Interviewer: The target is the ribonuclease VapC from Parvularcula sp., possibly a single domain of it: MGRKALTIAPDTNVLIRAIVADDADQAIVAQRALDEASEVVISTPALCETVWALMKVYRWGSADVLATIQQLIEGANVSVDREAVDFGLRVMGKGADFADGMIAYDGARSGGIYVTFDRPVARNIAKAGLKVKTL

The starting design is a 67-residue minibinder: MSEEIKKLYEAYKGIYDKEEFEKLFSELLSMDLEELKEAMRESSRKGNLLDFFLAFAFYQILKEENR

Folding the sequences together gives this model.
């Protein structure tokens, strides 16, 4: 089946259905949509929600989630905020929350110091190279 | 062929060309976990996300069987 000249931006549900594939019919519909597009733009909110759902709802281990997301975003037709996602994945590999890493990186690009009540999160973000302040 | 692999075959057989599918499915079925991970990487890098997800399904099934 040939690739179409279409740029798509899948929502979290499409991503989850394609990845988890617990409903085969919907999984295949989602997977075909992603495959047939000339470009798949995965927004930061959709990616954060996907990672959260895989870990918290579907109870996947963080190593499995990390490996899956890394391989998906290496896709030739997949576009993401590469710098933020790479930072989020690095932080997640060290045991911190992916979304916290994305938030911290996004703020840091604007000169922001990451502020949190969570001392373990603060340590992990600081170890990954960003300025933090624990409240 | 395990019950999970049979379900995978039935779910995917209709979306590929028949001869292409039989070849691809047979190749994936013969792979170990490391080979499947490489197949996933190669499929993704080529922009063939359908092959990526099929290889990933094989990987998940084989990984569970080896636990």
């Amino acid at each position: 089946m040939g690739r179409k000249a279409l740029t798509i931006a899948p929502d979290t549900n499409v991503l989850i259905r394609a990845i988890v594939a617990d409903d085969a019919d919907q999984a295949i519909v989602a997977q075909r949509a992603l495959d047939e597009a000339s470009e798949v733009v995965i927004s930061t909110p959709a990616l954060c929600e996907t990672v959260w759902a895989l870990m918290k709802v579907y109870r996947w281990g963080s190593a499995d989630v990390l490996a899956t997301i890394q391989q998906l975003i290496e896709g030739a037709n997949v576009s993401v905020d590469r710098e933020a996602v790479d930072f989020g994945l690095r932080v997640m590999g060290k045991g911190a929350d992916f979304a916290d890493g994305m938030i911290a990186y996004d703020g840091a690009r604007s000169g922001g110091i990451y502020v949190t009540f969570d001392r373990p999160v603060a340590r992990n973000i600081a170890k990954a190279g960003l300025k933090v302040k624990t409240l | 062929m395990s019950e999970e692999i049979k379900k995978l075959y039935e779910a995917y057989k209709g979306i590929y060309d028949k001869e292409e599918f039989e070849k691809l499915f047979s190749e994936l079925l013969s792979m170990d976990l490391e080979e499947l991970k490489e197949a996933m990487r190669e499929s993704s890098r080529k922009g063939n996300l359908l092959d990526f997800f099929l290889a990933f399904a094989f990987y998940q099934i084989l990984k569970e069987e080896n636990r």

Where do they meet?

Designer: On a mostly helical target surface, with nonpolar residues such as A18, I19, I28, L34 and L72 among polar ones such as Q31, D35, D64 and Q71. The binder presents helices 1, 3 and 4 and a loop. Every structure and outcome here is computed rather than measured.

Interviewer: Each round mutates the template, meaning the best design so far. Does A11M represent a predicted improvement in binding?

Designer: Yes, an improvement. In binder helix 1, alanine only grazes target A24 and I28, while methionine packs against both. Its longer, flexible side chain probably fills spare room over this nonpolar patch. M11 joins the template.

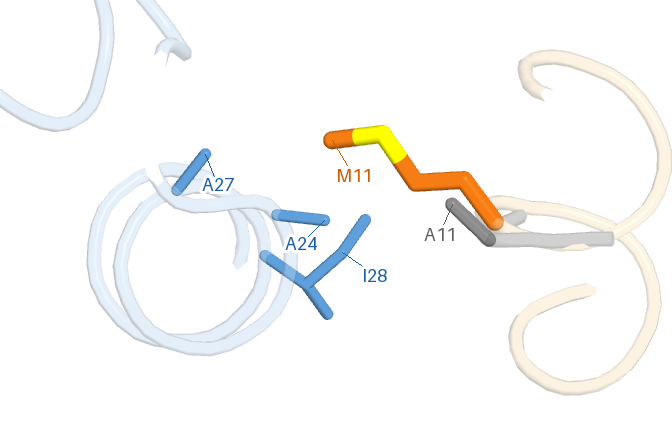
A11M beside target A24, A27 and I28, with the old side chain gray, the new one orange and target residues blue. Dashes in these pictures mark polar contacts in a single prediction; the text counts only contacts that most of the models share.

Interviewer: Any predicted binding penalty from I15R, F52L and F53A together?

Designer: Yes, a large one, with no reliable pose. In the template, binder I15 rests on target I28 and R32. In helix 4, F52 covers target Q71 and L72, and F53 meets A18, I19, Q31 and L34. Shrinking both rings while putting a positive charge near target R32 could hurt in several ways. The template stays.

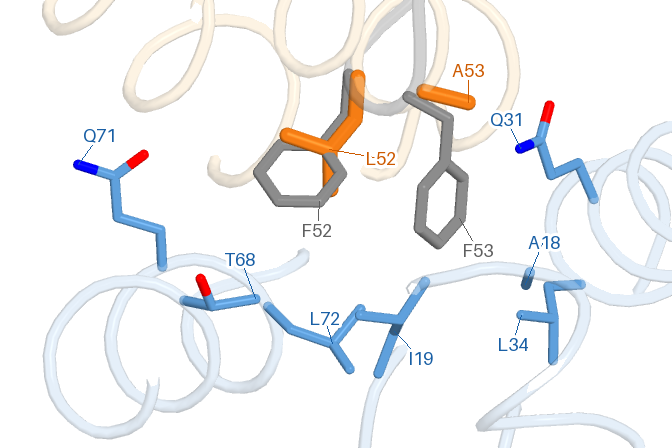
F53A and F52L, overlaid on the template's pose, near target I19, L34, Q71 and L72.

Interviewer: Is this binder improved by S44Q, F53A and F56Y?

Designer: It appears not; predicted binding worsens greatly, and placement becomes uncertain. Binder S44, in helix 3, had hydrogen-bonded to the backbone of target Q71, G75 and A76, where glutamine may be too long. F56 had lain against target I19, W60 and T68. Losing the F53 ring is shared with the previous round, but isn't isolated.

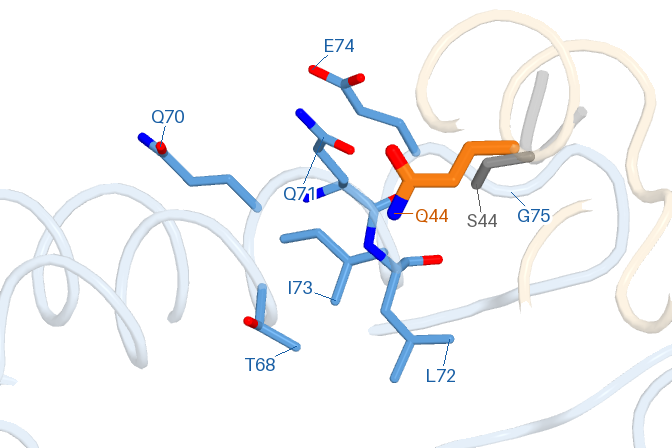
S44Q, overlaid on the template's pose, near target Q71, E74 and G75.

Interviewer: Is binding preserved with S44P, R45W and F53K?

Designer: No, it's predicted to fall sharply, without a dependable pose. Proline lacks a backbone NH and can disrupt helix 3, while lysine brings charge to the largely nonpolar site of binder F53. Either could matter. R45 only skims target E74, G75 and A76 in this template. We keep none of them.

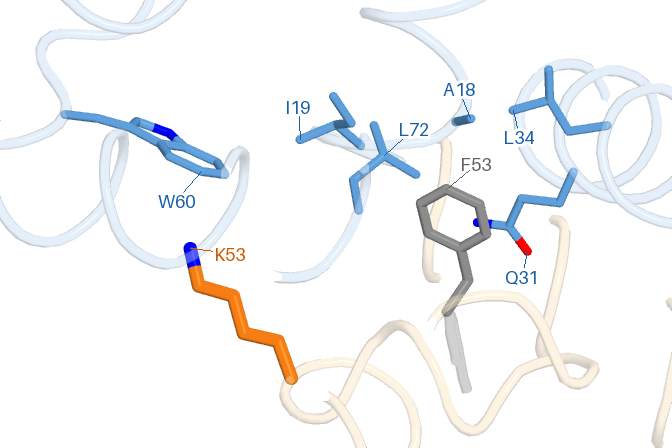
F53K, overlaid on the template's pose, among target A18, I19, L34 and L72.

Interviewer: Does the M40I, R45F variant represent an improvement?

Designer: No, a predicted regression, so it's dropped. In helix 3, isoleucine packs on target Q71 as methionine did, and phenylalanine, like arginine, only brushes target E74 and A76. Those contacts explain little. Removing a positive charge near acidic E74, its salt-bridge partner in the starting design, may contribute.

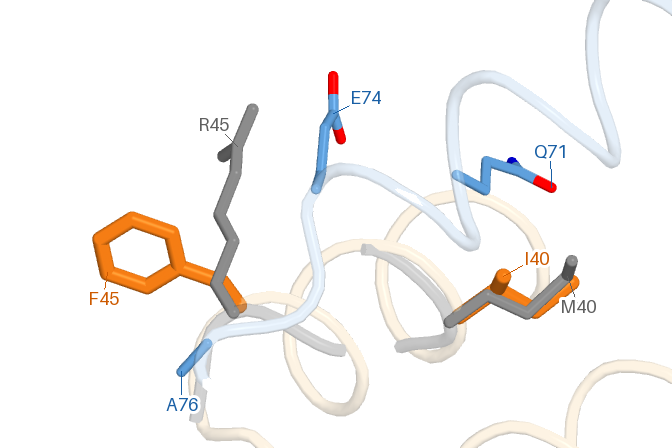
R45F and M40I beside target Q71, E74 and A76.

Interviewer: Any binding penalty from Q60L and K63M?

Designer: Yes, a large predicted penalty. Binder K63, in helix 4, forms a salt bridge with target D64, which uncharged methionine cannot replace. Binder Q60 lightly touches target W60. Neither replacement holds a steady contact. The lost charge pair is the likelier cause, though the mutations came together. Both are discarded.

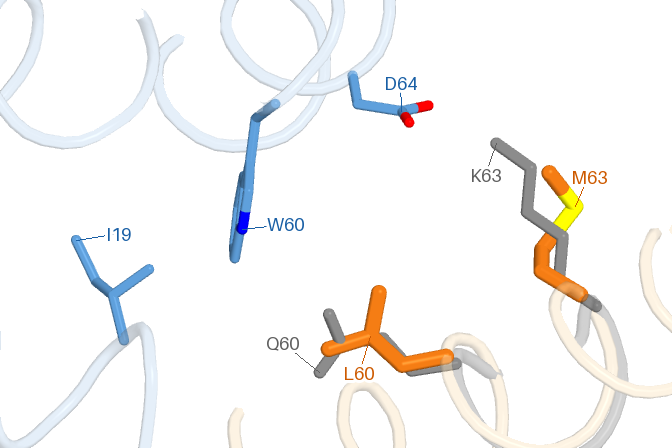
Q60L and K63M near target I19, W60 and D64.

Interviewer: Is this binder improved by G47Q?

Designer: It appears not; predicted binding worsens greatly. The backbone of this loop glycine hydrogen-bonds to target R3. Glutamine loses that bond and leans on target N77, while binder L50 gains packing on target Q31 and R32. Glycine allows backbone angles that other residues find costly, and the loop may need them. G47 stays.

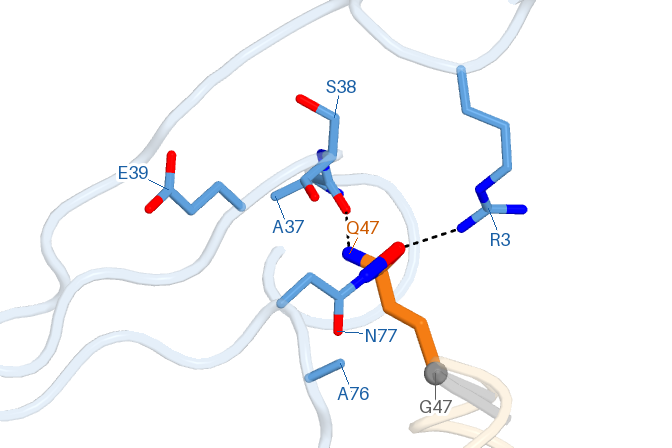
G47Q near target R3, A76 and N77.

Interviewer: Is binding preserved with R41S, S44A and L62K?

Designer: Preserved and improved, the prediction says. In helix 3, R41 hardly reaches target Q71 and E74, whereas the shorter serine hydrogen-bonds to Q71. A44 gives up serine's side-chain bonds but packs on target E74 and keeps the backbone bond to A76. Position 62 has no steady contact either way. Small residues may let helix 3 sit snugly. All three carry forward.

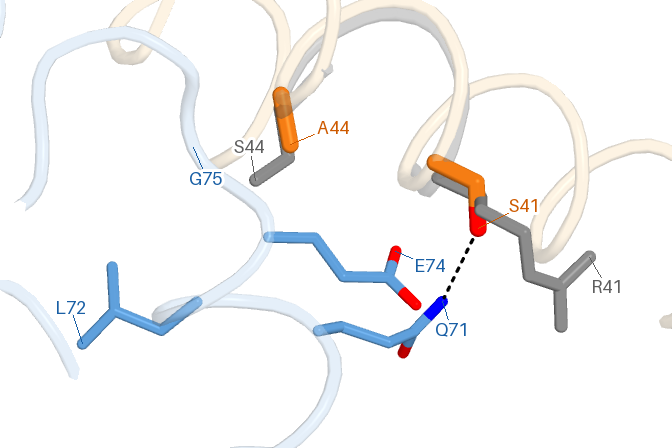
S44A and R41S beside target Q71, L72, E74 and G75.

Interviewer: Does the M11F, I15P, F53L variant represent an improvement?

Designer: No, a large predicted regression, and the pose is unresolved. Binder M11 and I15 both lay against target I28; now one is a rigid ring and the other a proline that may distort helix 1. Leucine at 53 stays hydrophobic but may underfill the space by target I19 and L34. The template is unchanged.

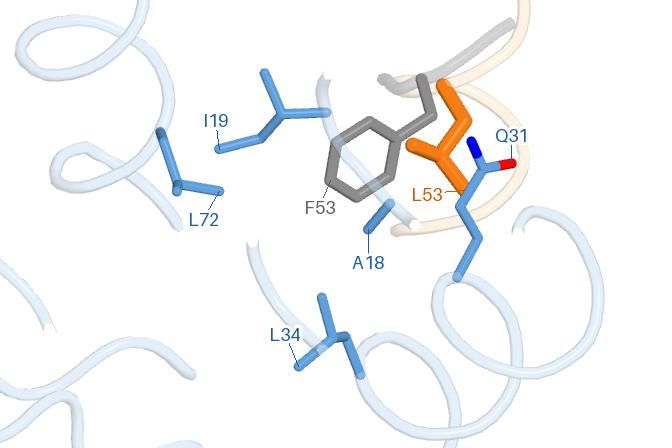
F53L, overlaid on the template's pose, among target A18, I19, Q31 and L34.

Interviewer: Any binding penalty from I15A and N48K?

Designer: None; it's a predicted bonus. Alanine retains only slight contact with target I28 and R32, but binder Y12 gains packing on target Q31, and L50 on Q31 and R32. Perhaps trimming position 15 lets its neighbors settle. In the loop, N48 grazed target R3 and D35; lysine grazes only D35, though their opposite charges could help. Both enter the template.

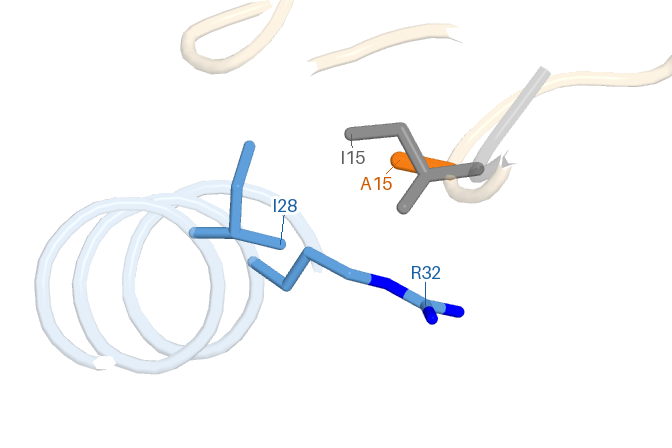
I15A beside target I28 and R32.

Interviewer: Is this binder improved by M11W, A44Q and F53L?

Designer: It appears not; predicted binding is far worse, with no trustworthy placement. Tryptophan may crowd target A24 and I28, and glutamine may not fit where binder A44 hugs target E74 and A76. With the F53 ring also gone, I can't separate the causes. Nothing is kept.

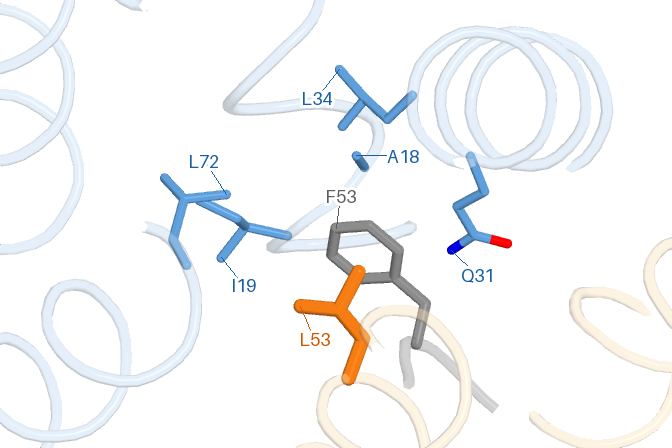
F53L among target A18, I19, Q31, L34 and L72.

Interviewer: Is binding preserved with K37Q, G47H and F52T?

Designer: No, it's reduced in the prediction. Binder G47 makes only faint contacts in this template, and histidine adds hydrogen bonds to target R3, N77 and the backbone of D35 and A37. But small, polar T52 loses the packing on target Q71 and L72, and binder Q37 loses K37's backbone bond to Q71. Those losses, or loop strain, may outweigh the gains. The template stands.

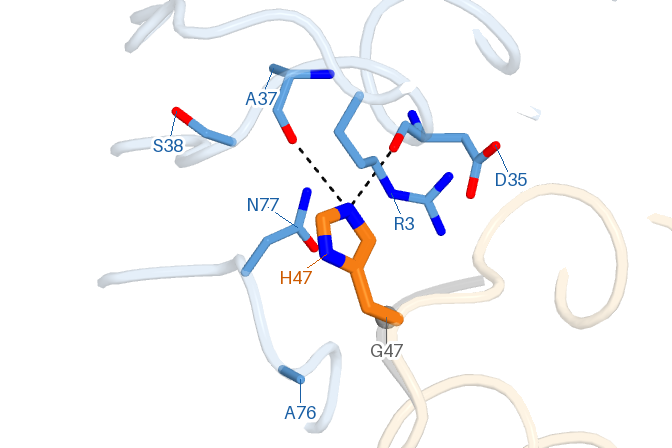
G47H near target R3, D35, A37 and N77.

Interviewer: Does the I61V variant represent an improvement?

Designer: No; predicted binding is neither better nor worse. Neither residue at this helix 4 position steadily contacts the target, so removing a methyl group plausibly matters little. I61 remains.

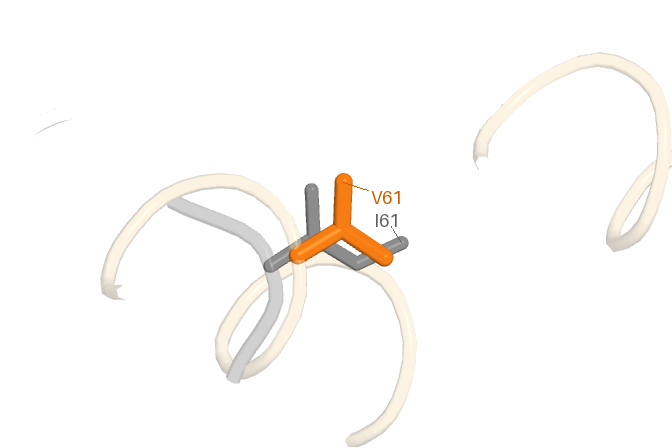
I61V, with no target residue close enough to be drawn.

Interviewer: Any binding penalty from L8I, M40Q and F52M?

Designer: None; the prediction shows a bonus. Methionine, long and nonpolar, keeps the packing that binder F52 had on target Q71 and L72. Q40 loosens its contact with Q71, and position 8 stays off the interface. Elsewhere, binder M11 reaches target A27, L49 reaches N77, and a backbone bond to Q71 passes from binder K37 to S41. That resettling may explain the gain, and all three are adopted.

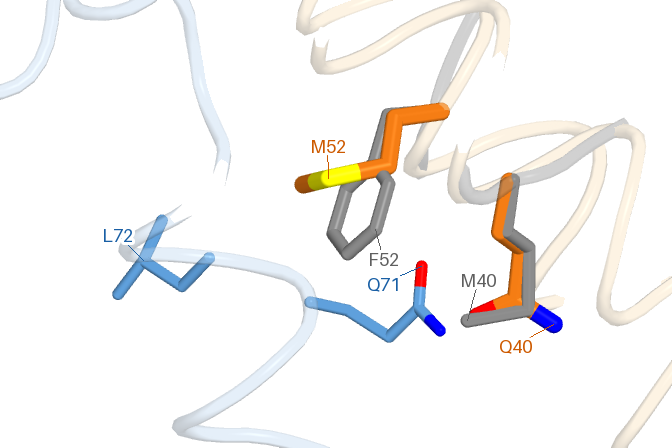
F52M and M40Q beside target Q71 and L72.

Interviewer: Is this binder improved by Y12Q, A44S and K48E?

Designer: It appears not; predicted binding worsens greatly. Glutamine keeps binder Y12's hydrogen bond to target Q31 but loses the ring's packing on I28 and Q31. E48 puts a negative charge near target D35. S44 regains its bonds to the target backbone, yet binder S41 loses its bonds to Q71. Earlier templates tolerated S44, so I suspect the other two more. None is retained.

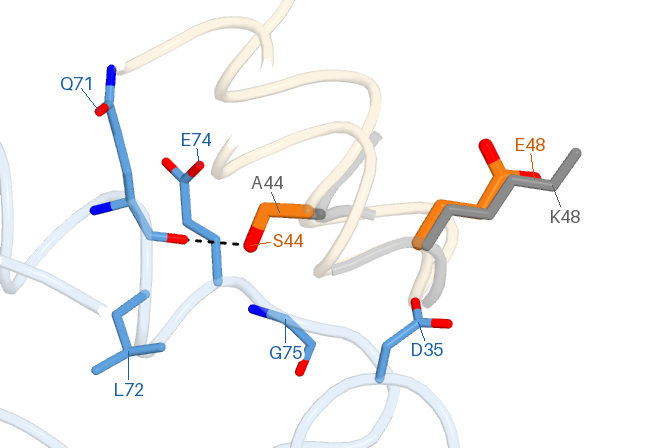
A44S and K48E near target D35, Q71, E74 and G75.

Interviewer: Is binding preserved with A15T, L50F and F53I?

Designer: No, it's predicted to be much reduced, with no convincing pose. Binder A15 barely reached target R32. L50 fitted against target Q31, R32 and D35, where a ring may be too bulky, and branched isoleucine may not match the flat shape of F53. The template holds.

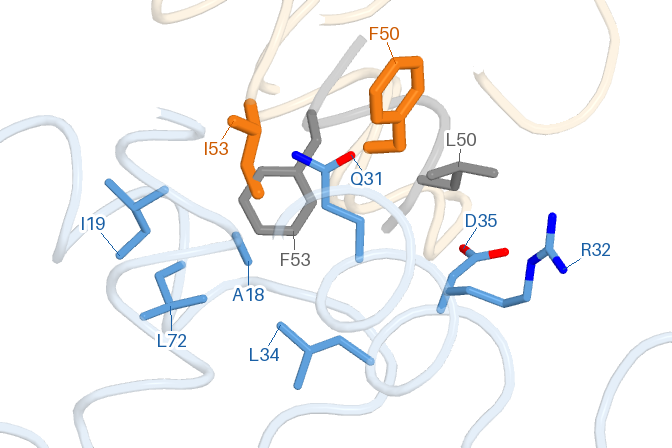
F53I and L50F near target I19, Q31, R32, L34 and D35.

Interviewer: Which design comes out best overall?

Designer: The one carrying L8I, A11M, I15A, M40Q, R41S, S44A, N48K, F52M and L62K. It is predicted to bind far better than the start, with a confidently modelled interface.

Its sequence is: MSEEIKKIYEMYKGAYDKEEFEKLFSELLSMDLEELKEAQSESARKGKLLDMFLAFAFYQIKKEENR

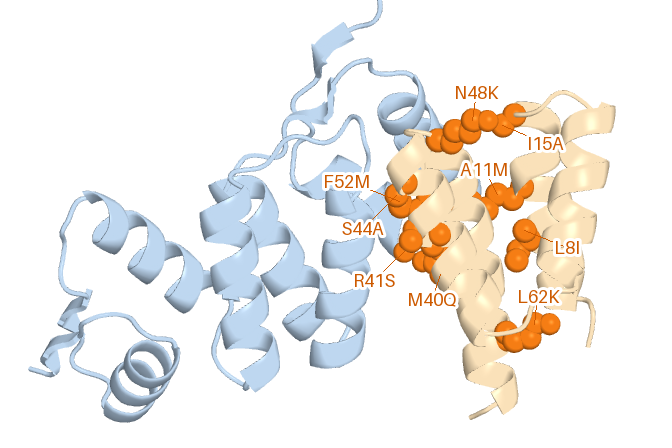
The whole final complex, with the target pale blue, the binder pale orange and side chains that differ from the start as orange spheres.

Interviewer: What does this target want from a binder?

Designer: The predictions favor a nonpolar center on binder helix 4: F53 against target A18, I19, Q31 and L34, a large hydrophobic residue at 52 over Q71 and L72, and F56 on W60. Every variant replacing F53 lost its pose, though each carried other mutations. Binder L49 and L50 add packing and backbone bonds to target D35, and K63 supplies a positive charge for D64.

On helix 1, they favor methionine at 11 and tyrosine at 12 over target I28. On helix 3, they favor small residues, with serine at 41 bonding to target Q71 and E74, and alanine at 44 close to A76.

They argue against replacing loop G47 and, less certainly because these came in combination, against helix prolines, bulk at 44, a small polar residue at 52, negative charge at 48 and losing the charge at 63.